Nanobody design against a putative Se/S carrier protein-like domain-containing protein from Bacillota

Target sequence: MKILHYVLVPNSKLAYELYQKLEKIESTMVPTPREVDHCCGIAILYENEEDREKIKKIADENNIKIDTFFDTESKIDPNRGRFC

Starting nanobody (VHH): QVQLVESGGGLVQAGGSLRLSCAASGRTSGINFLGWYRQAPGKQRELVAAIILGRFTIYGDFVKGRFTISRGNAKNTVYLQMNSLSVEDTAVYYCAAEYSGITPDDYSFGSKKRYWGQGTQVTVSS

This is the structural model for those sequences.
């Protein structure tokens, strides 16, 4: 079972600006997950949970507001082939 | 790799308009950012406008509603309509693209490398 980690920011421009500062963090821009009631359509998906504190620090250093962090289970079927 | 070709630059009087176009060719699958930066002499490149994930638009703060980015009928073409130009808009305008191959289903993380066109000069005379 894989957990997806998202960072939600107030708008698409701020999402892009934060993403540009995450050069050493495995991450990409994605559409905001449908299960999240959030007005910004772009979220940042990042790979490693331990990077959450780094992302917070980078955002603070650059005066970029983060609305929230959001984790959810992957929609990829974990029973594909009976294992993950 | 992606090739980016700009056109539409030139000389225009203050208050005037120009329309820039950028055509992307070559490896265009996986582009998640296509848009424009500009660089005036002695200044750093700054974001002008972009389309992200093929549908979300963003603009630099200095644009203040004067510029509009749009997609052409061909998916890999973007246009920048520039209205109400002033001398401060004089710069080289660069088309830029960034890749991402990731979706939640795939979990692959792409390079954050940005690719640039050759640039097109926009000169606004008073």
């Amino acid at each position: 079972m894989k957990i997806l980690h998202y960072v939600l920011v107030p708008n698409s421009k701020l999402a892009y600006e934060l993403y540009q500062k995450l050069e050493k963090i495995e991450s990409t821009m994605v559409p905001t997950p449908r299960e999240v009631d959030h007005c910004c359509g772009i979220a940042i998906l990042y790979e490693n949970e331990e990077d959450r504190e780094k992302i917070k620090k980078i955002a603070d250093e650059n005066n970029i507001k983060i609305d929230t962090f959001f984790d959810t289970e992957s929609k990829i079927d974990p029973n594909r082939g009976r294992f993950c | 790799q992606v090739q980016l070709v700009e056109s539409g630059g030139g000389l225009v009087q203050a208050g005037g308009s120009l329309r820039l176009s950028c055509a992307a060719s070559g490896r265009t699958s996986g582009i998640n950012f296509l848009g424009w930066y500009r660089q005036a002499p002695g200044k750093q490149r700054e974001l002008v406008a972009a389309i992200i994930l093929g549908r979300f638009t963003i603009y630099g703060d200095f644009v203040k509603g004067r510029f509009t980015i749009s997609r052409g009928n061909a998916k890999n073409t973007v246009y920048l309509q520039m209205n109400s130009l002033s001398v401060e808009d004089t710069a080289v305008y660069y088309c830029a693209a960034e890749y991402s191959g990731i979706t939640p289903d795939d979990y692959s993380f792409g390079s954050k490398k940005r690719y640039w066109g050759q640039g097109t000069q926009v000169t606004v005379s008073s």

The site combined a target helix, bearing Lys13, Tyr16, Tyr19 and Gln20, with strand residues including Thr28, Met29, Val30, Ile42 and Leu45. The nanobody's CDR2 covered the surface around target Met29, CDR3 reached across target Thr28, and all three loops and the framework converged on target Tyr16.

Numbering is sequential along each chain, not by an antibody scheme, and residues belong to the nanobody unless labelled as the target's. All structures and binding effects were computed, not measured, and may be mistaken.

Step 1. L53V and R114H were tried on the starting design, the first incumbent. Leu53 (CDR2) lay against target Met29, Val30 and Pro31, while Arg114 (CDR3) hydrogen-bonded to target Tyr16 and Gln20. The pair ranked lower. Valine kept the packing and added target Ile42, but histidine made neither bond and Glu98 lost its bond to target Tyr16, suggesting a weakened polar network.

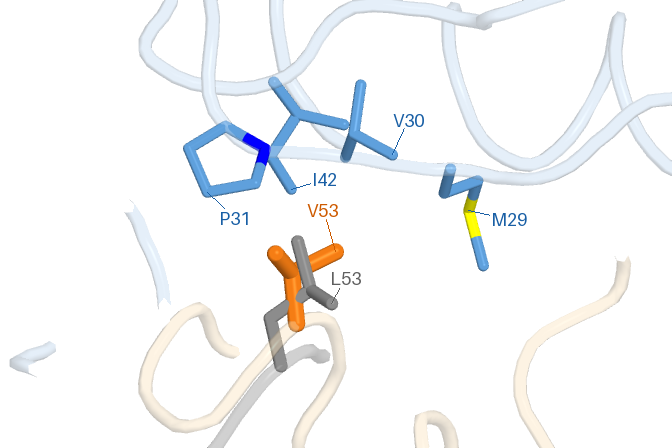
L53V beside target Met29, Val30, Pro31 and Ile42, with the old side chain gray, the new orange and the target's residues blue. Here and below, any dashes link polar atoms that lie close in one sampled model; only those that persist from model to model count as bonds in the text.

Step 2. R55F replaced a CDR2 arginine that grazed target Pro31, and S100N a CDR3 serine hydrogen-bonded to target Thr28. The modelled interaction got weaker. Phe55 found no lasting partner, and Asn100 rested on target Thr28 but bonded to target Tyr19 instead. The nanobody shifted and Ile102 left target Thr28, which may explain the loss.

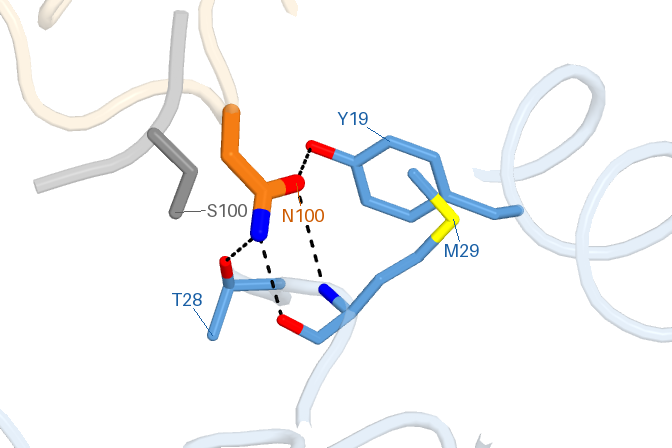
S100N with target Tyr19, Thr28 and Met29.

Step 3. L53Y and R55L changed the leucine covering target Met29 to Pro31 and the arginine at that patch's edge. They were predicted to be strongly deleterious. Tyr53 kept the packing and bonded to the target Met29 backbone, while Leu55 had no stable contact. Ile52 and Glu98 lost contacts with target Tyr16, and Ile58 with target Lys13, so the larger ring may have unsettled the fit against the helix.

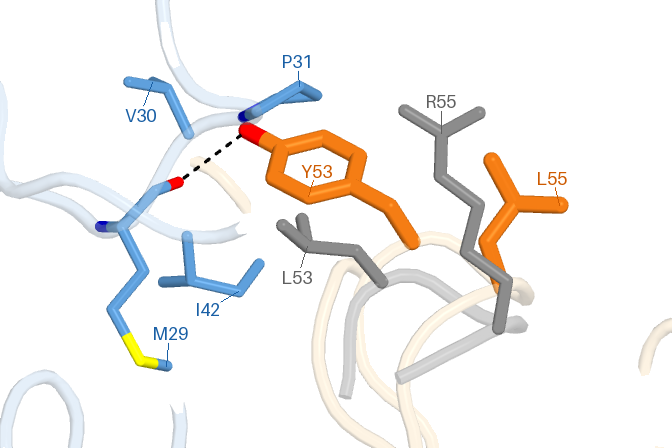
L53Y and R55L with target Met29, Val30, Pro31 and Ile42.

Step 4. Y59W enlarged a CDR2 residue that brushed target Lys13, and E98S shortened a CDR3 residue bonded to target Tyr16 and Gln20. The design ranked far lower. The Trp59 backbone bonded to target Lys13, but Ser98 made neither of the glutamate's bonds and framework Leu47 came off target Tyr16. Serine was probably too short to reach the helix.

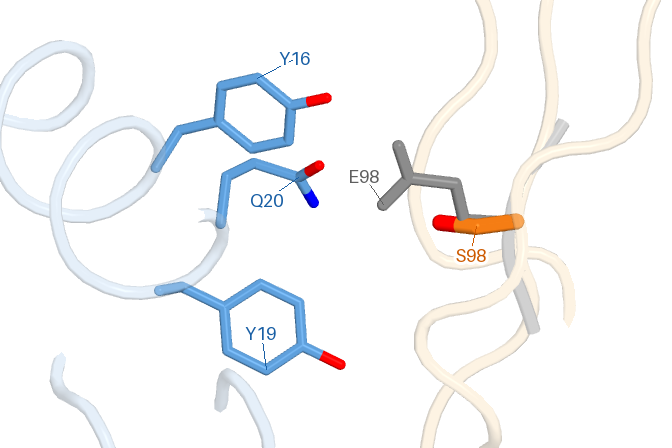
E98S with target Tyr16, Tyr19 and Gln20.

Step 5. I52L altered a CDR2 residue nestled against target Tyr16, Met29 and Ile42. K112R replaced a CDR3 lysine that lay on target Tyr19 and bonded to target Leu22, Ile25 and Ser27, mostly through their backbones. Together they were predicted to strengthen binding, and both entered the incumbent. Leu52 kept the same partners, and Leu53 gained target Ile42. Arg112 bonded to target Tyr19, Leu22 and Ser27 and leaned on target Glu23, so its broad guanidinium group may have suited the helix end.

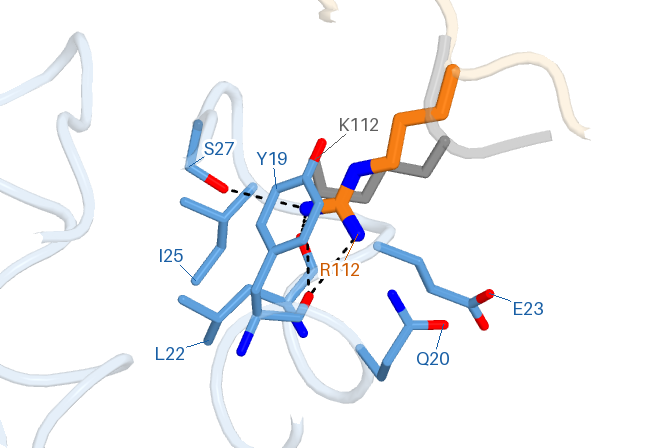
K112R with target Tyr19, Leu22, Glu23, Ile25 and Ser27.

Step 6. F56I and Y59W changed two CDR2 aromatics: Phe56 covered target Gly41 and Ile42, and the Tyr59 backbone now bonded to target Lys13. The pair was predicted to weaken binding. Ile56 kept both partners, but Trp59 lacked the bond. Either that or the missing flat ring at 56 could have been responsible.

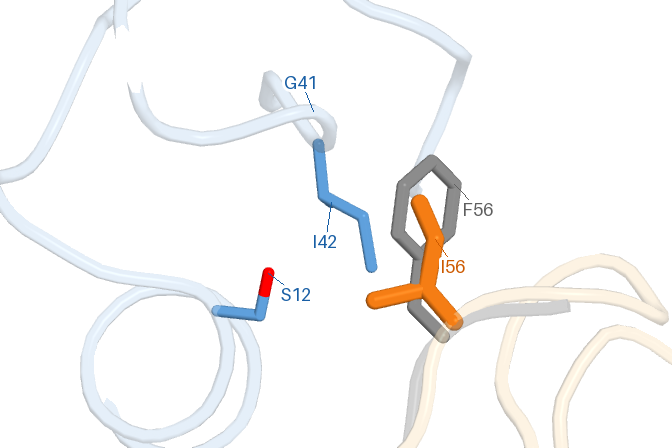
F56I with target Ser12, Gly41 and Ile42.

Step 7. P104Y and D105Y replaced CDR3 residues with no persistent target contact. They were predicted to be neutral and were not kept. Neither tyrosine engaged the target, the likely reason, although Arg114 lost its bond to target Tyr16.

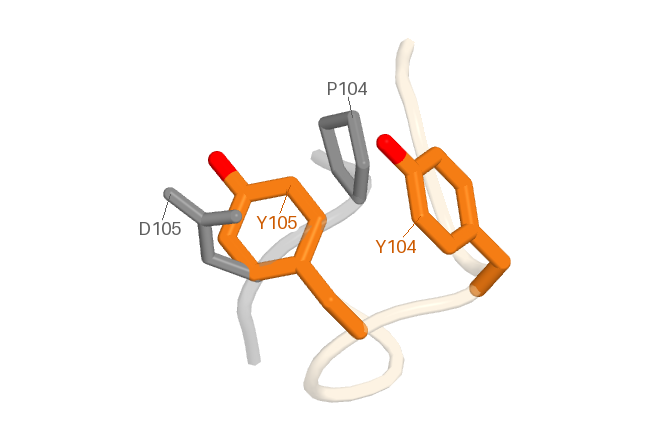
P104Y and D105Y, with no target residue near enough to draw.

Step 8. S29D changed a CDR1 serine without a regular partner, and E98D a glutamate that now only skimmed target Tyr16, Tyr19 and Gln20. The design ranked about level, and the incumbent stayed. Asp29 remained unengaged and Asp98 bonded to target Tyr16, suggesting that a shorter acid could serve here.

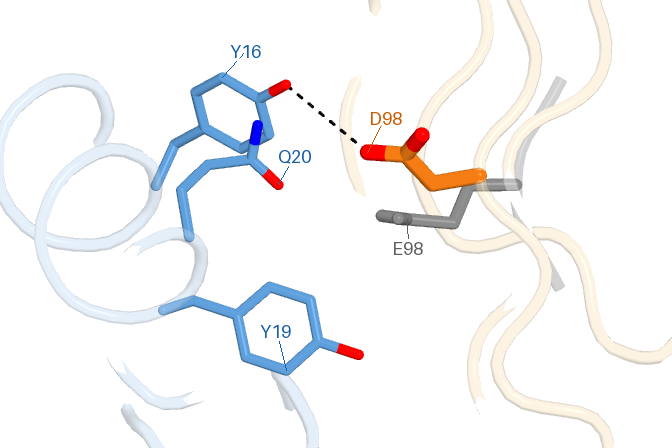
E98D with target Tyr16, Tyr19 and Gln20.

Step 9. L52I reverted the leucine on target Tyr16, Met29 and Ile42, while Y107G removed a CDR3 ring that brushed target Lys2, Ile76 and Arg80. The modelled interaction hardly changed, and neither was retained. Ile52 kept all three partners, and Gly107 had none. The isomers seemed roughly interchangeable and the ring dispensable in this design.

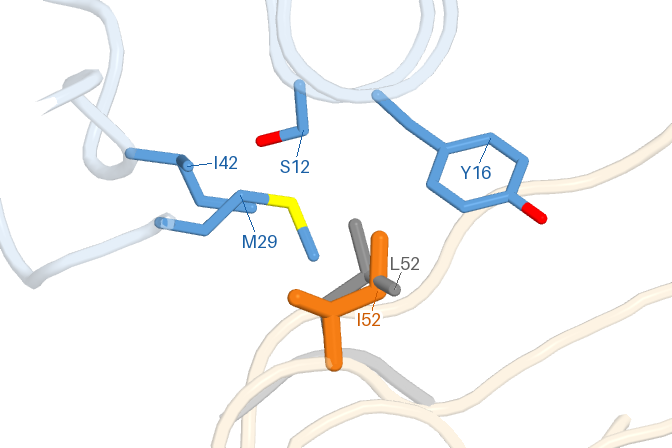
L52I with target Ser12, Tyr16, Met29 and Ile42.

Step 10. L52I was next paired with F109P, in CDR3, where Phe109 spread over target Glu26, Ser27, Thr28, Leu45 and Glu47. This ranked lower. Ile52 again kept its partners, but Pro109 reached only target Glu26. As the reversion had been tolerated in step 9, lost packing or proline's constrained backbone was the likelier cause.

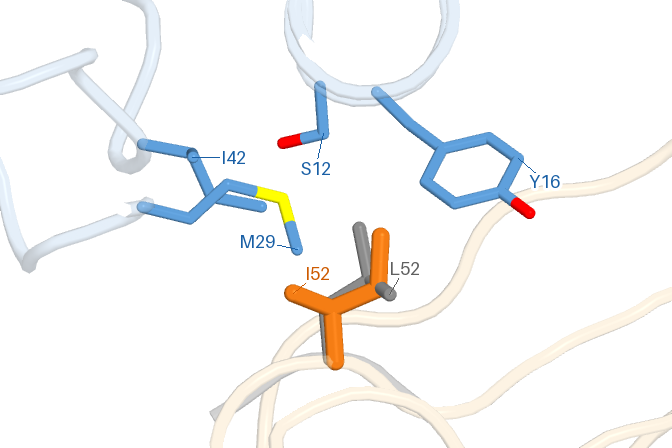
L52I amid target Ser12, Tyr16, Met29 and Ile42.

Step 11. I58L changed a CDR2 residue resting on target Ser12, Lys13 and Tyr16, and F109S removed the ring over target Glu26 and its neighbours. The modelled interaction weakened. Leu58 lost target Ser12, Ser109 made no lasting contact, and bonds from Tyr59 to target Lys13 and Arg114 to target Gln20 disappeared. Reduced packing at either position could have contributed.

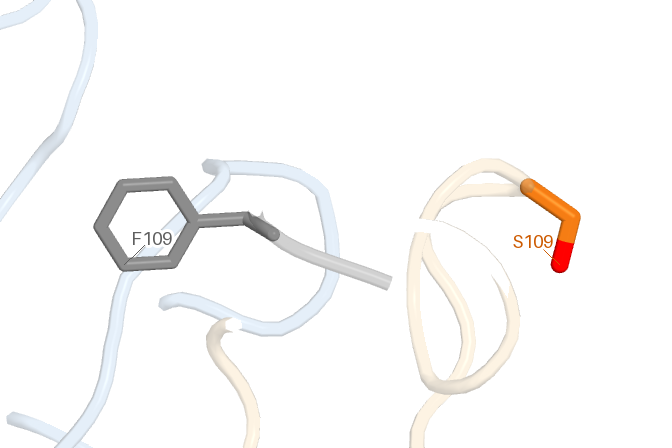
F109S, with the old binder laid onto the new pose and no target residue near enough to draw.

Step 12. I58Q and Y107E replaced the isoleucine on the target helix and the tyrosine grazing target Ile76. They were predicted to weaken binding greatly. Gln58 bonded to target Ser12 but no longer covered target Tyr16, and Glu107 found no partner. Tyr59 and Arg114 each lost a bond to the helix. The new polar contacts apparently could not replace hydrophobic packing.

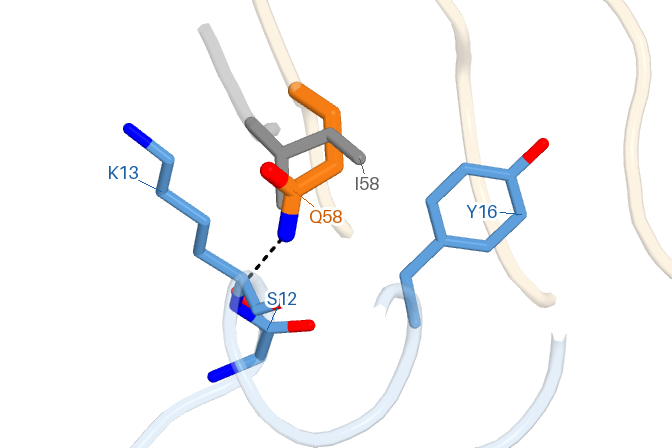
I58Q with target Ser12, Lys13 and Tyr16.

Step 13. E98V and G101L altered CDR3 residues in light contact with the target helix and target Thr28, respectively. The pair was predicted to be deleterious. Val98 only grazed target Tyr19, and Leu101 stayed unengaged. Tyr37 gained a bond to target Gln20, but Arg114 lost both of its helix bonds, perhaps because the acid had helped position it.

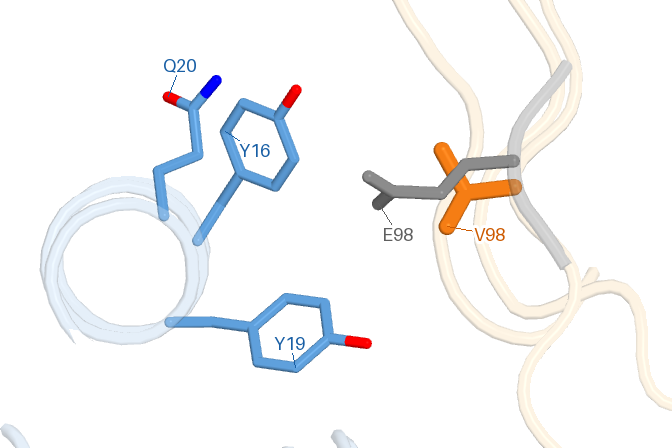
E98V with target Tyr16, Tyr19 and Gln20.

Step 14. L52M and F56Y changed two residues that both lay against target Ile42. The modelled interaction got much weaker. Both kept their partners, and Met52 added target Ser12, so the contacts did not explain the result.

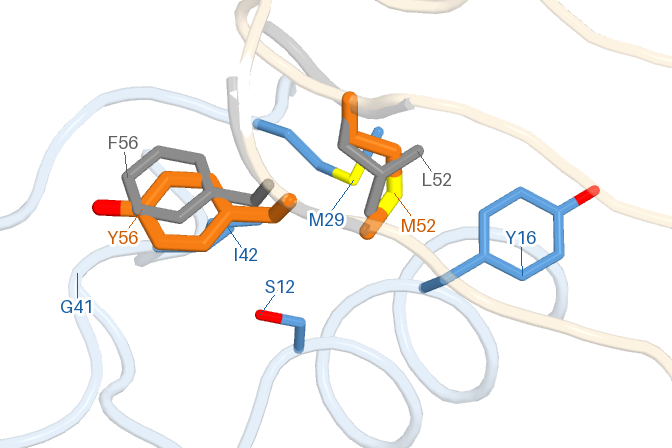
L52M and F56Y with target Ser12, Tyr16, Met29, Gly41 and Ile42.

Step 15. L53G removed the side chain covering target Met29, Val30, Pro31 and Ile42, and T57P replaced a CDR2 threonine without a stable partner. The design ranked far lower. Gly53 merely brushed target Phe83, Pro57 added no contact, and Arg114 lost its bond to target Gln20. Uncovering the hydrophobic patch was a plausible cause, though proline might also have strained the loop.

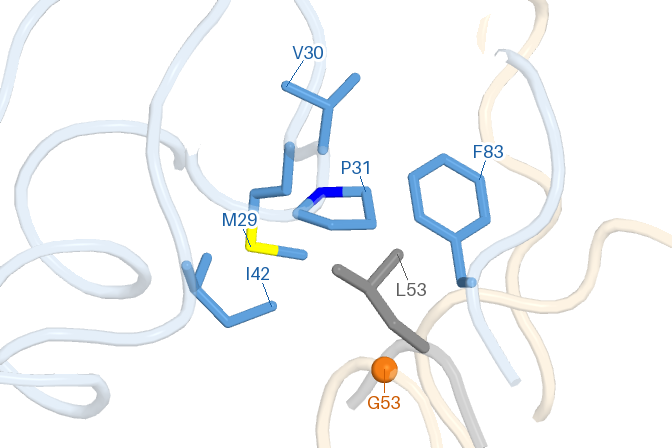
L53G with target Met29, Val30, Pro31, Ile42 and Phe83.

Step 16. S100H replaced a serine now only skimming target Thr28, and F109K the ring spanning target Glu26 to Thr28, Leu45 and Glu47. The pair was predicted to be neutral, leaving the incumbent in place. His100 lightly touched target Tyr19 and Thr28, while Lys109 formed a salt bridge with target Glu26. That bridge, with new contacts from Gly101 and Ile102, may have offset the lost ring.

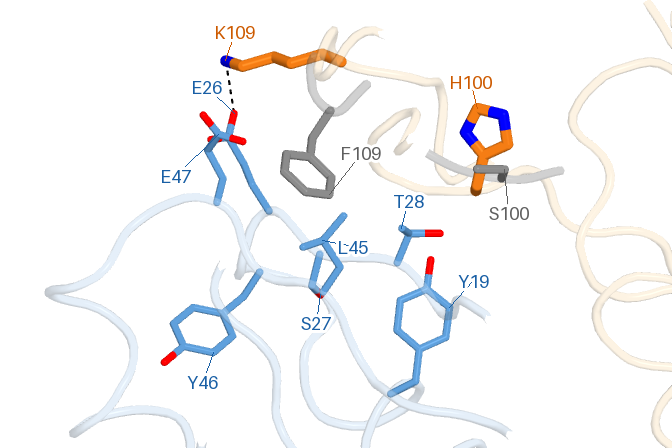
F109K and S100H with target Tyr19, Glu26, Thr28 and Leu45.

Step 17. I102Y and P104Y changed a CDR3 isoleucine resting on target Thr28 and the unengaged proline. The modelled interaction got stronger, and both joined the incumbent. Tyr102 covered target Thr28 and Leu45, Tyr104 reached target Val30, and Tyr107 gained target Ile76 and Pro78, although Arg114 lost its bond to target Tyr16. Tyr104 had found no partner in step 7, so the two rings may have helped seat the loop together.

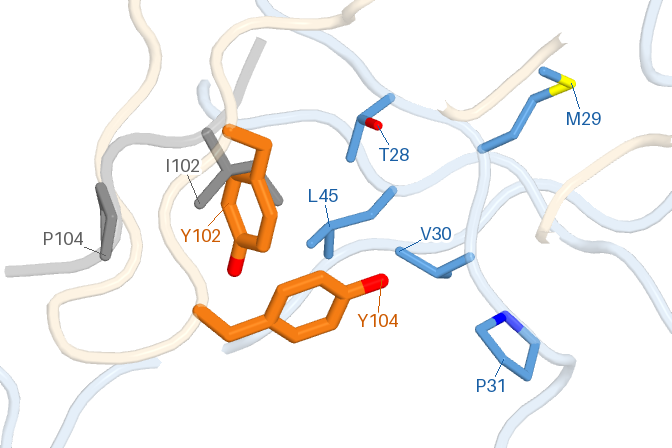
I102Y and P104Y with target Thr28, Val30 and Leu45.

The best design came from step 17, carried I52L, I102Y, P104Y and K112R, and ranked far higher than the start, with a confidently predicted interface.

Final nanobody: QVQLVESGGGLVQAGGSLRLSCAASGRTSGINFLGWYRQAPGKQRELVAAILLGRFTIYGDFVKGRFTISRGNAKNTVYLQMNSLSVEDTAVYYCAAEYSGYTYDDYSFGSRKRYWGQGTQVTVSS

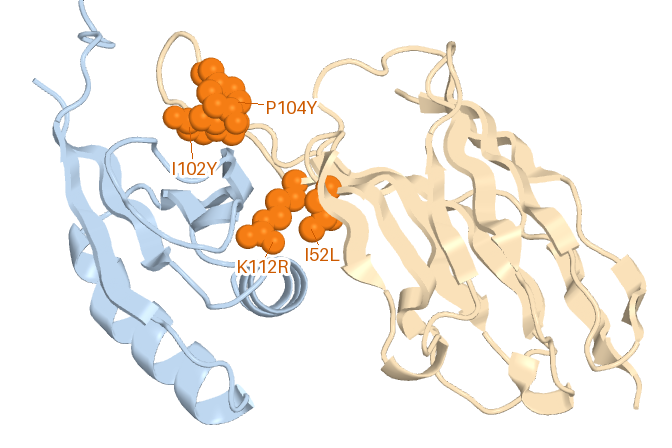
The final complex, with the target pale blue, the nanobody pale orange and the mutated side chains as orange spheres.

The predictions favored enclosing target Tyr16 with hydrophobic Phe33, Leu47, Leu52 and Ile58, with hydrogen bonds from Tyr37 and an acid at 98, and a nearby salt bridge from Asp61 to target Lys13. Around target Met29 and Ile42, they favored leucine or isoleucine at 52, leucine at 53 and phenylalanine at 56. The preferred CDR3 laid aromatic rings at 102, 104, 107 and 109 across the target's strands and loops, with arginine at 112 against the helix end. Lysine at 109 was tolerated alongside His100.

Designs ranked lower when they resized 53, replaced Phe56, Ile58 or Arg114, removed the acid at 98, or put proline or serine at 109. Because mutations came in pairs, these individual preferences remained inferences, but the predictions generally favored extending CDR3 packing while preserving the hydrophobic fit of CDR2.